Client: A tryptophan sits on a strand at this site, which also includes a proline, histidines and several charged residues. What suits such a surface? The target is a YolD-like family protein from Paenibacillus: MIRKVDKNLLKKVKCQVGNKSIVVRSKPQLSVVELQVIICAINKSIEDHSPLWLKVFYTNYDRVLHGIVMTADYQLQQIEFRNIRDQSEWVKIENILNII

The starting binder is an antibody Fv: VH: DVQLQESGPSLVKPSQTLSLTCSVTGDPDTKDTWSWIRKFPGNRLEYMGYVAYKGSAGYNPSLKSRISITRDTSKNQYYLDLNSVTTEDTATYYCANFTGSYWGQGTLVTVSA VL: DIVLTQSPATLSVTPGNSVSLSCRASQSIEENLHWYQQKSHESPRLLIKAADTLVSGIPSRFSGSGSGTDFTLSINSVETEDFGMYFCQQLYSFPATFGGGTKLEIK

The two are predicted to dock like this:
Amino acid sequence: MIRKVDKNLLKKVKCQVGNKSIVVRSKPQLSVVELQVIICAINKSIEDHSPLWLKVFYTNYDRVLHGIVMTADYQLQQIEFRNIRDQSEWVKIENILNII
Amino acid sequence: DVQLQESGPSLVKPSQTLSLTCSVTGDPDTKDTWSWIRKFPGNRLEYMGYVAYKGSAGYNPSLKSRISITRDTSKNQYYLDLNSVTTEDTATYYCANFTGSYWGQGTLVTVSA
Amino acid sequence: DIVLTQSPATLSVTPGNSVSLSCRASQSIEENLHWYQQKSHESPRLLIKAADTLVSGIPSRFSGSGSGTDFTLSINSVETEDFGMYFCQQLYSFPATFGGGTKLEIK
Repeated sequence: MIRKVDKNLLKKVKCQVGNKSIVVRSKPQLSVVELQVIICAINKSIEDHSPLWLKVFYTNYDRVLHGIVMTADYQLQQIEFRNIRDQSEWVKIENILNII
Repeated sequence: DVQLQESGPSLVKPSQTLSLTCSVTGDPDTKDTWSWIRKFPGNRLEYMGYVAYKGSAGYNPSLKSRISITRDTSKNQYYLDLNSVTTEDTATYYCANFTGSYWGQGTLVTVSA
Repeated sequence: DIVLTQSPATLSVTPGNSVSLSCRASQSIEENLHWYQQKSHESPRLLIKAADTLVSGIPSRFSGSGSGTDFTLSINSVETEDFGMYFCQQLYSFPATFGGGTKLEIK
């Protein structure tokens, strides 16, 4: 996760390099209901290792991650996600947009 | 090492239920998710569905009203039931784990009168 | 469902030469693609995970590349045991779907 990069700084940066513009995407806000669905799916996947398809916010474009949630870090609000490469990656819960 | 073996009838009549068992040996991860995949004559592969550790399942919508995938974790066995079969269900049936790292040998099931 | 189109349908090659097999998706699947080998009367064997990640135990002459809609499986210096069918599988959306396969055969 790019947690080490200040998300507010990314939202404030607008740059042009040559004839190309650097577009800084803003993360959509989720409703309480949408967030509850995501958290329930995360917990179910931890409990029974059911696979999930996560739509995850990134600065350039959304990505779809397919895998299983192995655990959650409650202090950092992130999940350990075992991806289709059989590698663990940490995904910030705040960046999860949807369960597909 | 983990081994998968499909078992069940090789011939099933139309309108009957096709029932297969996948037996897993060799110290498998009991919390893994297991899938059924079939290969039709002509080399077309179709993902049928999966069953997760505590029994939740996901099914290909093309089969949703006819398919059931279940498990008995204490036996390391995983079951496929496909109802109301037709000759178009003739295929080689495979079980596999979620990551596709382990596949069974496959079992040919022919549906004919 | 996402359609995967593999080409060519058949590829004839002399052992020692290198080949590339193509898989094209009907929409972007990012990197969510596996490659399998299946020899006659055998089960599929996973070669490449997530477009580019070689499975442990698979010879290094196999490699994968691509993202989005266009993917390539490369075999550097084909050996006689490499002949058989090759399938791609997308894992971007459920249900997972497979390409129609490429048969790699001796020239």

Consultant: All structures and binding effects here come from computation, not from experiment. Numbering runs sequentially along each chain, without an antibody scheme. Binder residues are labelled heavy-chain or light-chain, and the rest are the target's. Each design is compared with the reference, meaning the best so far.

Client: Take heavy-chain T99V with light-chain K49A+T53G. Heavy-chain Thr99 rests on Asp86. Light-chain Lys49 forms a salt bridge with Asp86, and both it and light-chain Thr53 hydrogen-bond to Arg85.

Consultant: Computed binding goes down. The valine touches Ile84 and Asp86, but the alanine and glycine hardly reach Arg85, and light-chain Glu30 loses its salt bridge to Arg63. Stripping polar partners from the charged Arg85–Asp86 loop probably outweighs the added packing.

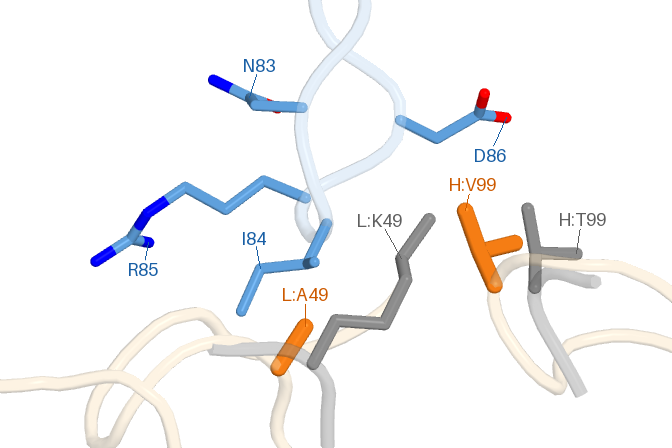
Light-chain K49A and heavy-chain T99V near Ile84, Arg85 and Asp86, with old side chains gray, new ones orange and target residues blue. Throughout, dashed lines are the polar contacts of just the one model drawn; only those that persist from model to model count as bonds in the text.

Client: What about heavy-chain K54N with light-chain T53E? The lysine lies against Glu47 and Asp48, while the threonine bonds to Arg85.

Consultant: That is a large predicted loss, with no reliable binding pose. Removing a positive charge beside the target's acidic helix may hurt, but the two substitutions cannot be separated.

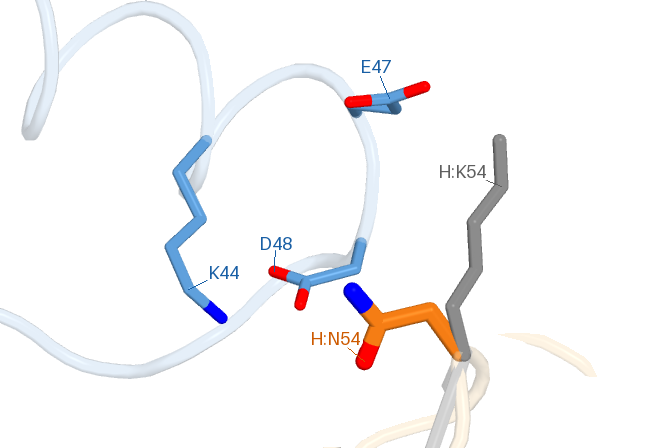
Heavy-chain K54N, overlaid on the reference pose beside Lys44, Glu47 and Asp48.

Client: Consider heavy-chain Y50S+K54R+S56E with light-chain N32G. The tyrosine contacts Pro51, the lysine meets Glu47 and Asp48, and the serine hydrogen-bonds to Lys44 and Asp48. The asparagine bonds to Val64's backbone and touches Ile84.

Consultant: This is expected to reduce affinity sharply, and the antibody cannot be placed with confidence. Plausibly, two shortened side chains give up contacts while the new glutamate repels Asp48.

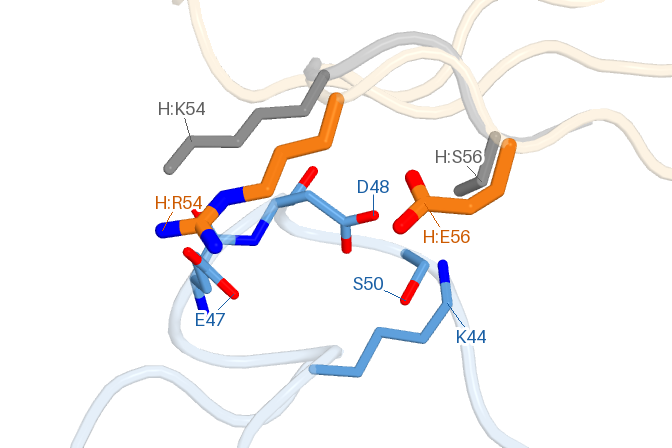
Heavy-chain K54R+S56E, laid onto the reference pose near Lys44, Glu47 and Asp48.

Client: And light-chain E31F+K49Y? The glutamate pairs with Arg63, and the lysine pairs with Asp86 while bonding to Arg85's backbone.

Consultant: The predicted effect is strongly negative. No dependable complex emerges, perhaps because neutral aromatic rings cannot replace either salt bridge.

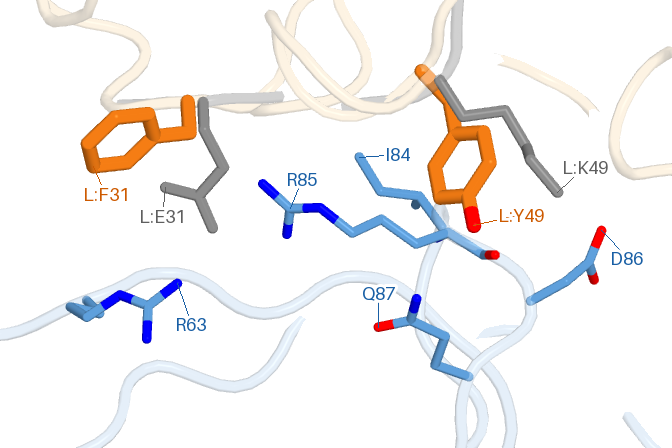
Light-chain E31F+K49Y, superimposed on the reference pose with Arg63, Arg85 and Asp86.

Client: How does heavy-chain S56M with light-chain L33G+L91E+S93T fare? Heavy-chain Ser56 bonds to Lys44 and Asp48. Light-chain Leu91 leans on His66, its backbone bonding to Trp53 and His66. Light-chain Leu33 and Ser93 only graze Ile84 and Trp53, respectively.

Consultant: It is predicted to be very damaging, and the pose is unresolved. A glutamate may be costly to bury beside His66, and methionine cannot reproduce the serine's hydrogen bonds.

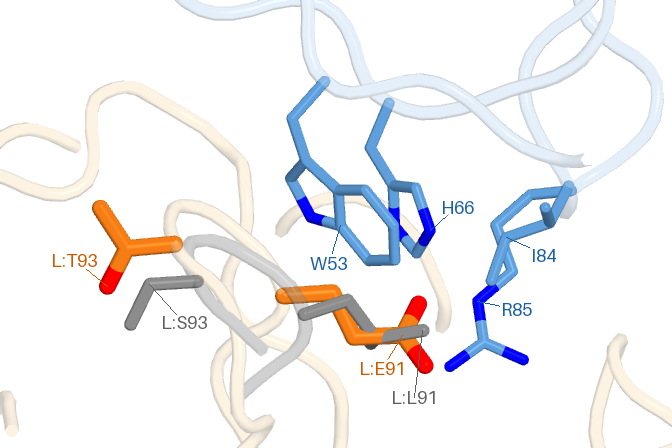
Light-chain L91E+S93T near Trp53, His66 and Ile84.

Client: Suppose heavy-chain F98Y joins light-chain N32Y+L91G. The phenylalanine covers Pro51, His66, Gly67 and Ile68, the asparagine meets Val64 and Ile84, and the leucine sits against His66.

Consultant: The result is a predicted loss. Heavy-chain Tyr98 adds a hydrogen bond to His66 but leaves Gly67 and Ile68, while light-chain Tyr32 spreads over Val64, His66 and Ile84. The glycine keeps the backbone bonds without the leucine's packing, and bonds to His49 and Arg85 vanish elsewhere. Losing the leucine may loosen the fit, though its effect is not isolated.

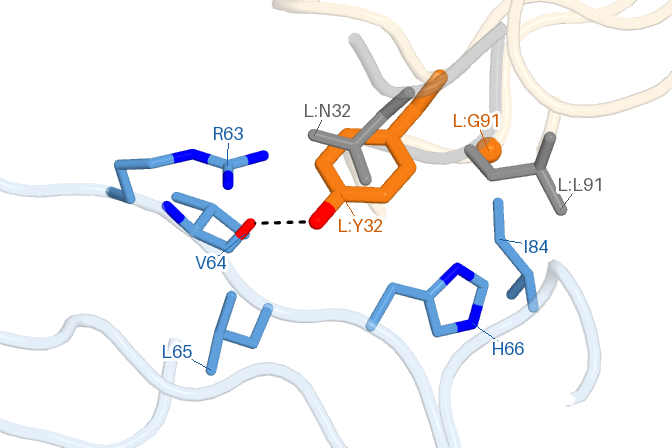
Light-chain N32Y+L91G beside Val64, His66 and Ile84.

Client: What of light-chain F94D+A96L? The phenylalanine lies against Trp53, and the alanine has no consistent target contact.

Consultant: Computed binding goes up, making this the reference. Both new residues touch Trp53, and the backbone of light-chain Tyr92 gains a hydrogen bond to it. The larger leucine may fill space beside the indole ring, although the aspartate could also contribute.

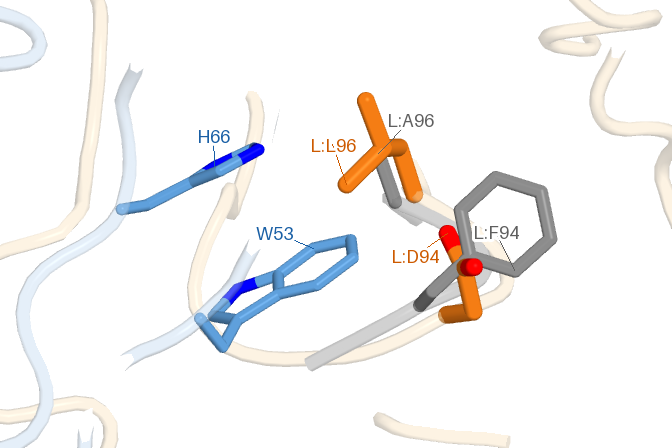
Light-chain F94D+A96L with Trp53 and His66.

Client: From there, how about light-chain Y92N+S93F? Besides that backbone bond, the tyrosine contacts Val64. The serine just brushes Trp53.

Consultant: The predicted effect is negative. Asparagine keeps the tyrosine's contacts, and phenylalanine still scarcely reaches Trp53. Elsewhere some packing is gained, while heavy-chain Lys54 loses a backbone bond to Asp48. These mixed changes do not clearly explain the result.

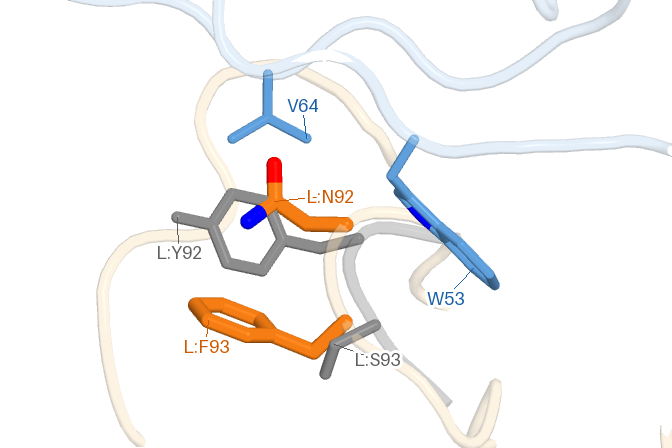
Light-chain Y92N+S93F next to Trp53 and Val64.

Client: Take heavy-chain T33V+F98Y with light-chain N32Y+D94F. The threonine bonds to His49's backbone, and the phenylalanine touches Pro51, His66 and Ile68. The asparagine meets Val64 and Ile84, and the aspartate meets Trp53.

Consultant: This is expected to enhance affinity, and all four substitutions carry forward. Heavy-chain Val33 settles against Pro51, and heavy-chain Tyr98 hydrogen-bonds to His66. Light-chain Tyr32 keeps the Val64 backbone bond, adding packing there and a bond to Arg63. The restored light-chain Phe94 contacts Trp53, and light-chain Glu31 gains a salt bridge to Arg85.

Tyrosine's ring and hydroxyl may suit this partly polar strand. Yet both tyrosines also appeared in the predicted loss with light-chain L91G, so the accompanying residues seem to matter.

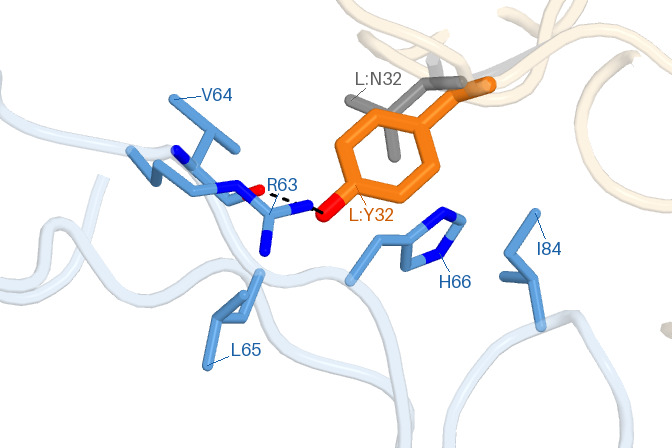
Light-chain N32Y among Arg63, Val64 and Ile84.

Client: What happens with heavy-chain K54R+Y98R and light-chain D52N? The lysine touches Asp48, the tyrosine engages Pro51 and His66, and the aspartate pairs with Arg85.

Consultant: Computed binding falls. Heavy-chain Arg54 touches Glu47 and Asp48, while heavy-chain Arg98 contacts Pro51 and Ile68 but leaves His66. The asparagine hardly reaches Arg85. The missing His66 contacts and Arg85 salt bridge are likely costs.

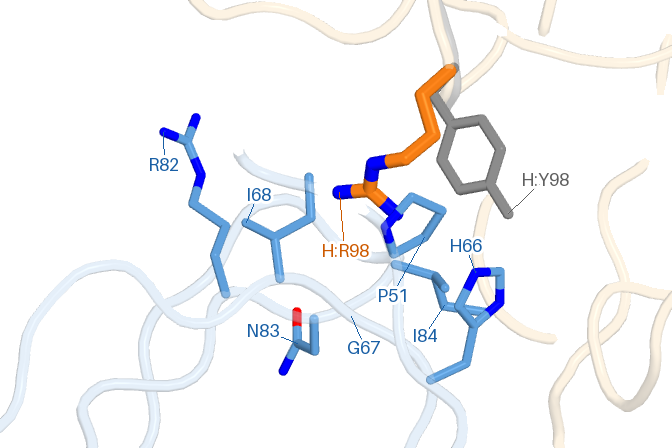
Heavy-chain Y98R near Pro51, His66 and Ile68.

Client: And heavy-chain K54F+S56D with light-chain S93R+L96R? Both heavy-chain residues contact Asp48. Light-chain Ser93 skims Trp53, and light-chain Leu96 now only grazes His66.

Consultant: A steep loss is predicted, without a trustworthy pose. Removing a lysine and adding an aspartate probably sets up repulsion from Glu47 and Asp48, and the arginines may be hard to accommodate.

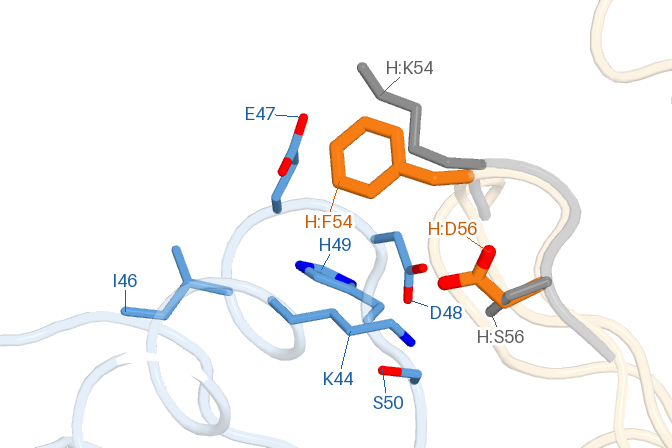
Heavy-chain K54F+S56D, placed on the reference pose by Lys44, Glu47 and Asp48.

Client: Consider heavy-chain Y50A+Y53F with light-chain Y92R+L96E. In that order, the old residues contact Pro51, Asp48, both Trp53 and Val64, and, faintly, His66.

Consultant: The combination is predicted to be severely damaging, and its geometry is uncertain. Alanine would uncover Pro51, and the new charges may sit poorly around Trp53 and Val64.

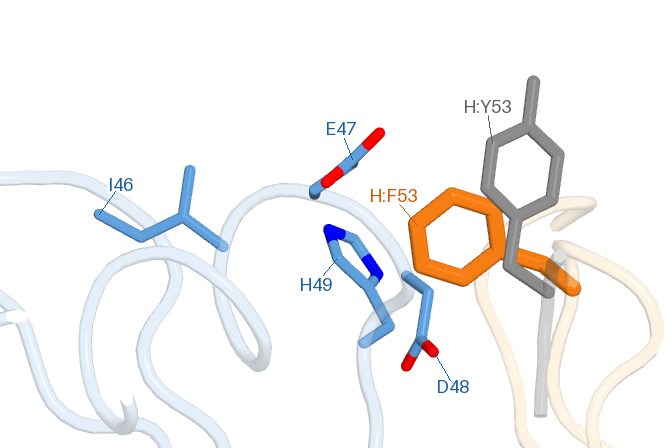
Heavy-chain Y53F, overlaid on the reference pose near Glu47, Asp48 and His49.

Client: How about heavy-chain Y50N with light-chain Y92K+S93Y? The tyrosines rest on Pro51 and Val64, respectively, and the serine is at the fringe of Trp53.

Consultant: Computed binding drops a long way, again with no settled pose. This design and the previous one remove the same two tyrosines, suggesting that at least one ring matters.

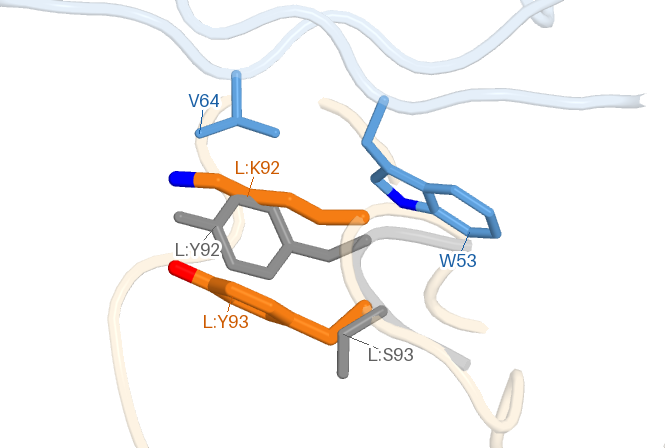
Light-chain Y92K+S93Y beside Trp53 and Val64.

Client: What about heavy-chain P28V+A57T+G58L? None of the old residues touches the target consistently.

Consultant: It is predicted to be advantageous and becomes the reference. The leucine just brushes Trp53, and the other two still make no steady contact. Elsewhere, heavy-chain Ala52 meets Asp48, and light-chain Leu91 regains its Trp53 bond and His66 packing, though light-chain His34 loses a bond to Ile84. The effect may be indirect, through loop shape.

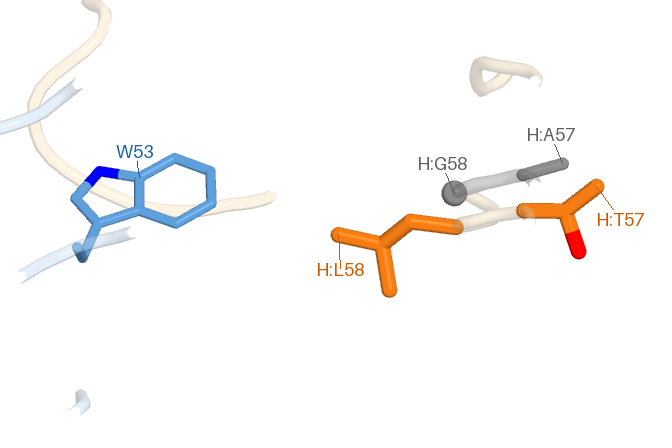
Heavy-chain A57T+G58L with Trp53.

Client: Take heavy-chain Y53K+Y98Q with light-chain L91R. Heavy-chain Tyr53 holds Asp48 through packing and backbone bonds, and heavy-chain Tyr98 engages Pro51 and His66. The leucine lies against His66 and Ile84.

Consultant: This is expected to reduce affinity greatly, and no clear binding arrangement is found. Flexible polar side chains probably replace the rings and leucine poorly.

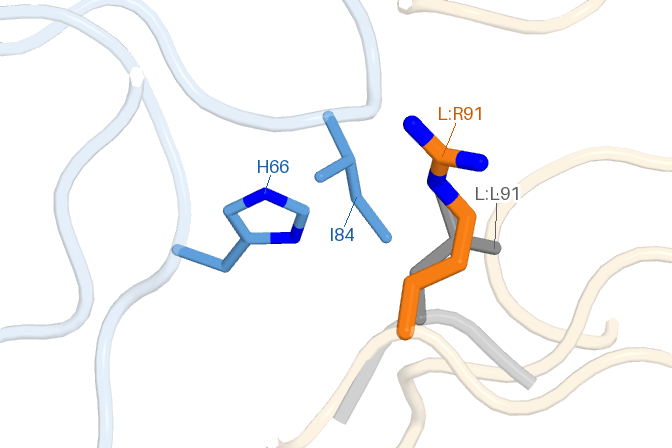
Light-chain L91R near His66 and Ile84.

Client: And heavy-chain K54R with light-chain K49W? The first lysine contacts Glu47 and Asp48. The second bonds to Arg85's backbone and pairs with Asp86.

Consultant: The predicted loss is large, even though the arginine gains a salt bridge to Glu47. Tryptophan lies against Arg85 and Asp86 without either polar interaction, and light-chain Tyr32 loses its Arg63 bond. I suspect the missing light-chain lysine, but heavy-chain K54R also appears only in predicted losses.

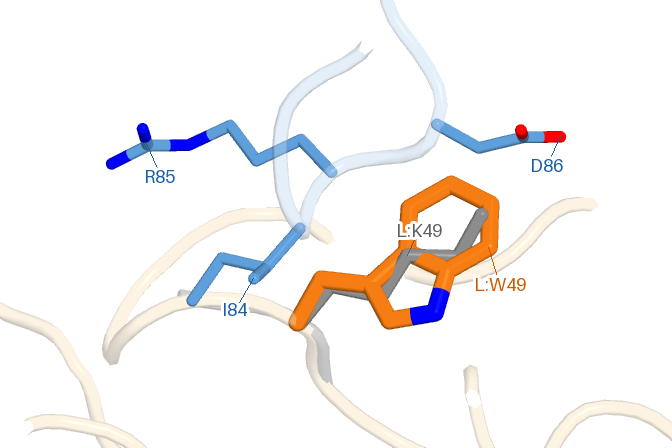
Light-chain K49W beside Ile84, Arg85 and Asp86.

Client: How does heavy-chain Y53H+Y98F with light-chain L91P fare? The first tyrosine holds Asp48, the second bonds to His66 and touches Pro51, and the leucine contacts His66 and Ile84.

Consultant: Its predicted effect is heavily negative. Histidine keeps most Asp48 contacts, and phenylalanine reaches Trp53 but lacks the hydroxyl that bonded to His66. Proline retains the backbone bonds and loses the leucine's packing, as glycine did, which suggests those bonds alone are insufficient.

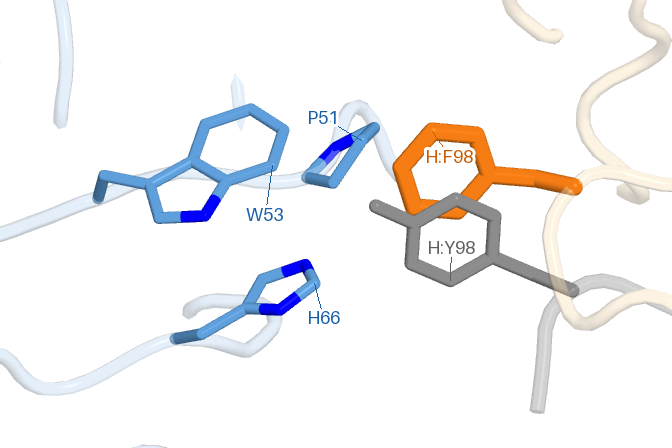
Heavy-chain Y98F with Pro51, Trp53 and His66.

Client: Which design comes out best overall?

Consultant: The one carrying heavy-chain P28V+T33V+A57T+G58L+F98Y and light-chain N32Y+A96L, a large predicted gain over the start: VH: DVQLQESGPSLVKPSQTLSLTCSVTGDVDTKDVWSWIRKFPGNRLEYMGYVAYKGSTLYNPSLKSRISITRDTSKNQYYLDLNSVTTEDTATYYCANYTGSYWGQGTLVTVSA VL: DIVLTQSPATLSVTPGNSVSLSCRASQSIEEYLHWYQQKSHESPRLLIKAADTLVSGIPSRFSGSGSGTDFTLSINSVETEDFGMYFCQQLYSFPLTFGGGTKLEIK

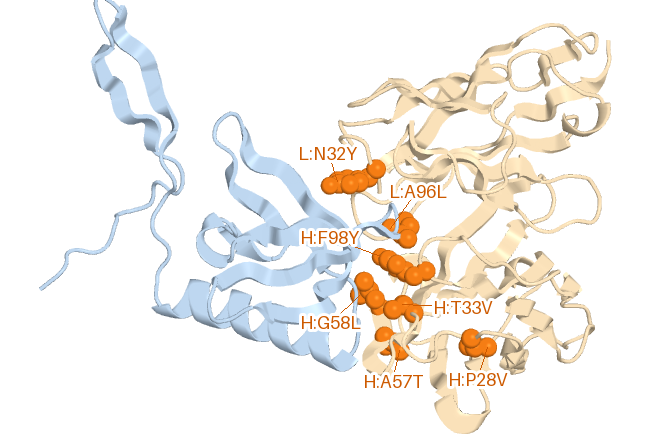
The whole final complex, with the target pale blue, the binder pale orange and side chains that differ from the start as orange spheres.

Client: So what does this target want from a binder?

Consultant: Substitutions always come in groups here, so individual preferences are inferences. Across Pro51, Trp53, Val64, His66 and Ile84, the predictions favor nonpolar and aromatic side chains: heavy-chain Val33, Tyr50 and Tyr98, and light-chain Tyr32, Leu91, Tyr92 and Phe94. Tyrosine hydroxyls add bonds to His66 and Arg63.

Around that patch they favor complementary charges and hydrogen bonds. Light-chain Glu30, Glu31 and Asp52 face the target's Arg63 and Arg85, light-chain Thr53 bonds to Arg85, and the light-chain framework residue Lys49 pairs with Asp86. Heavy-chain Tyr53, Lys54 and the small, polar Ser56 hold the helix at Asp48.

The predictions disfavor acids at heavy-chain position 56, small residues at heavy-chain position 50, and charge or lost packing at light-chain position 91. They also argue against trading salt bridges for aromatic bulk.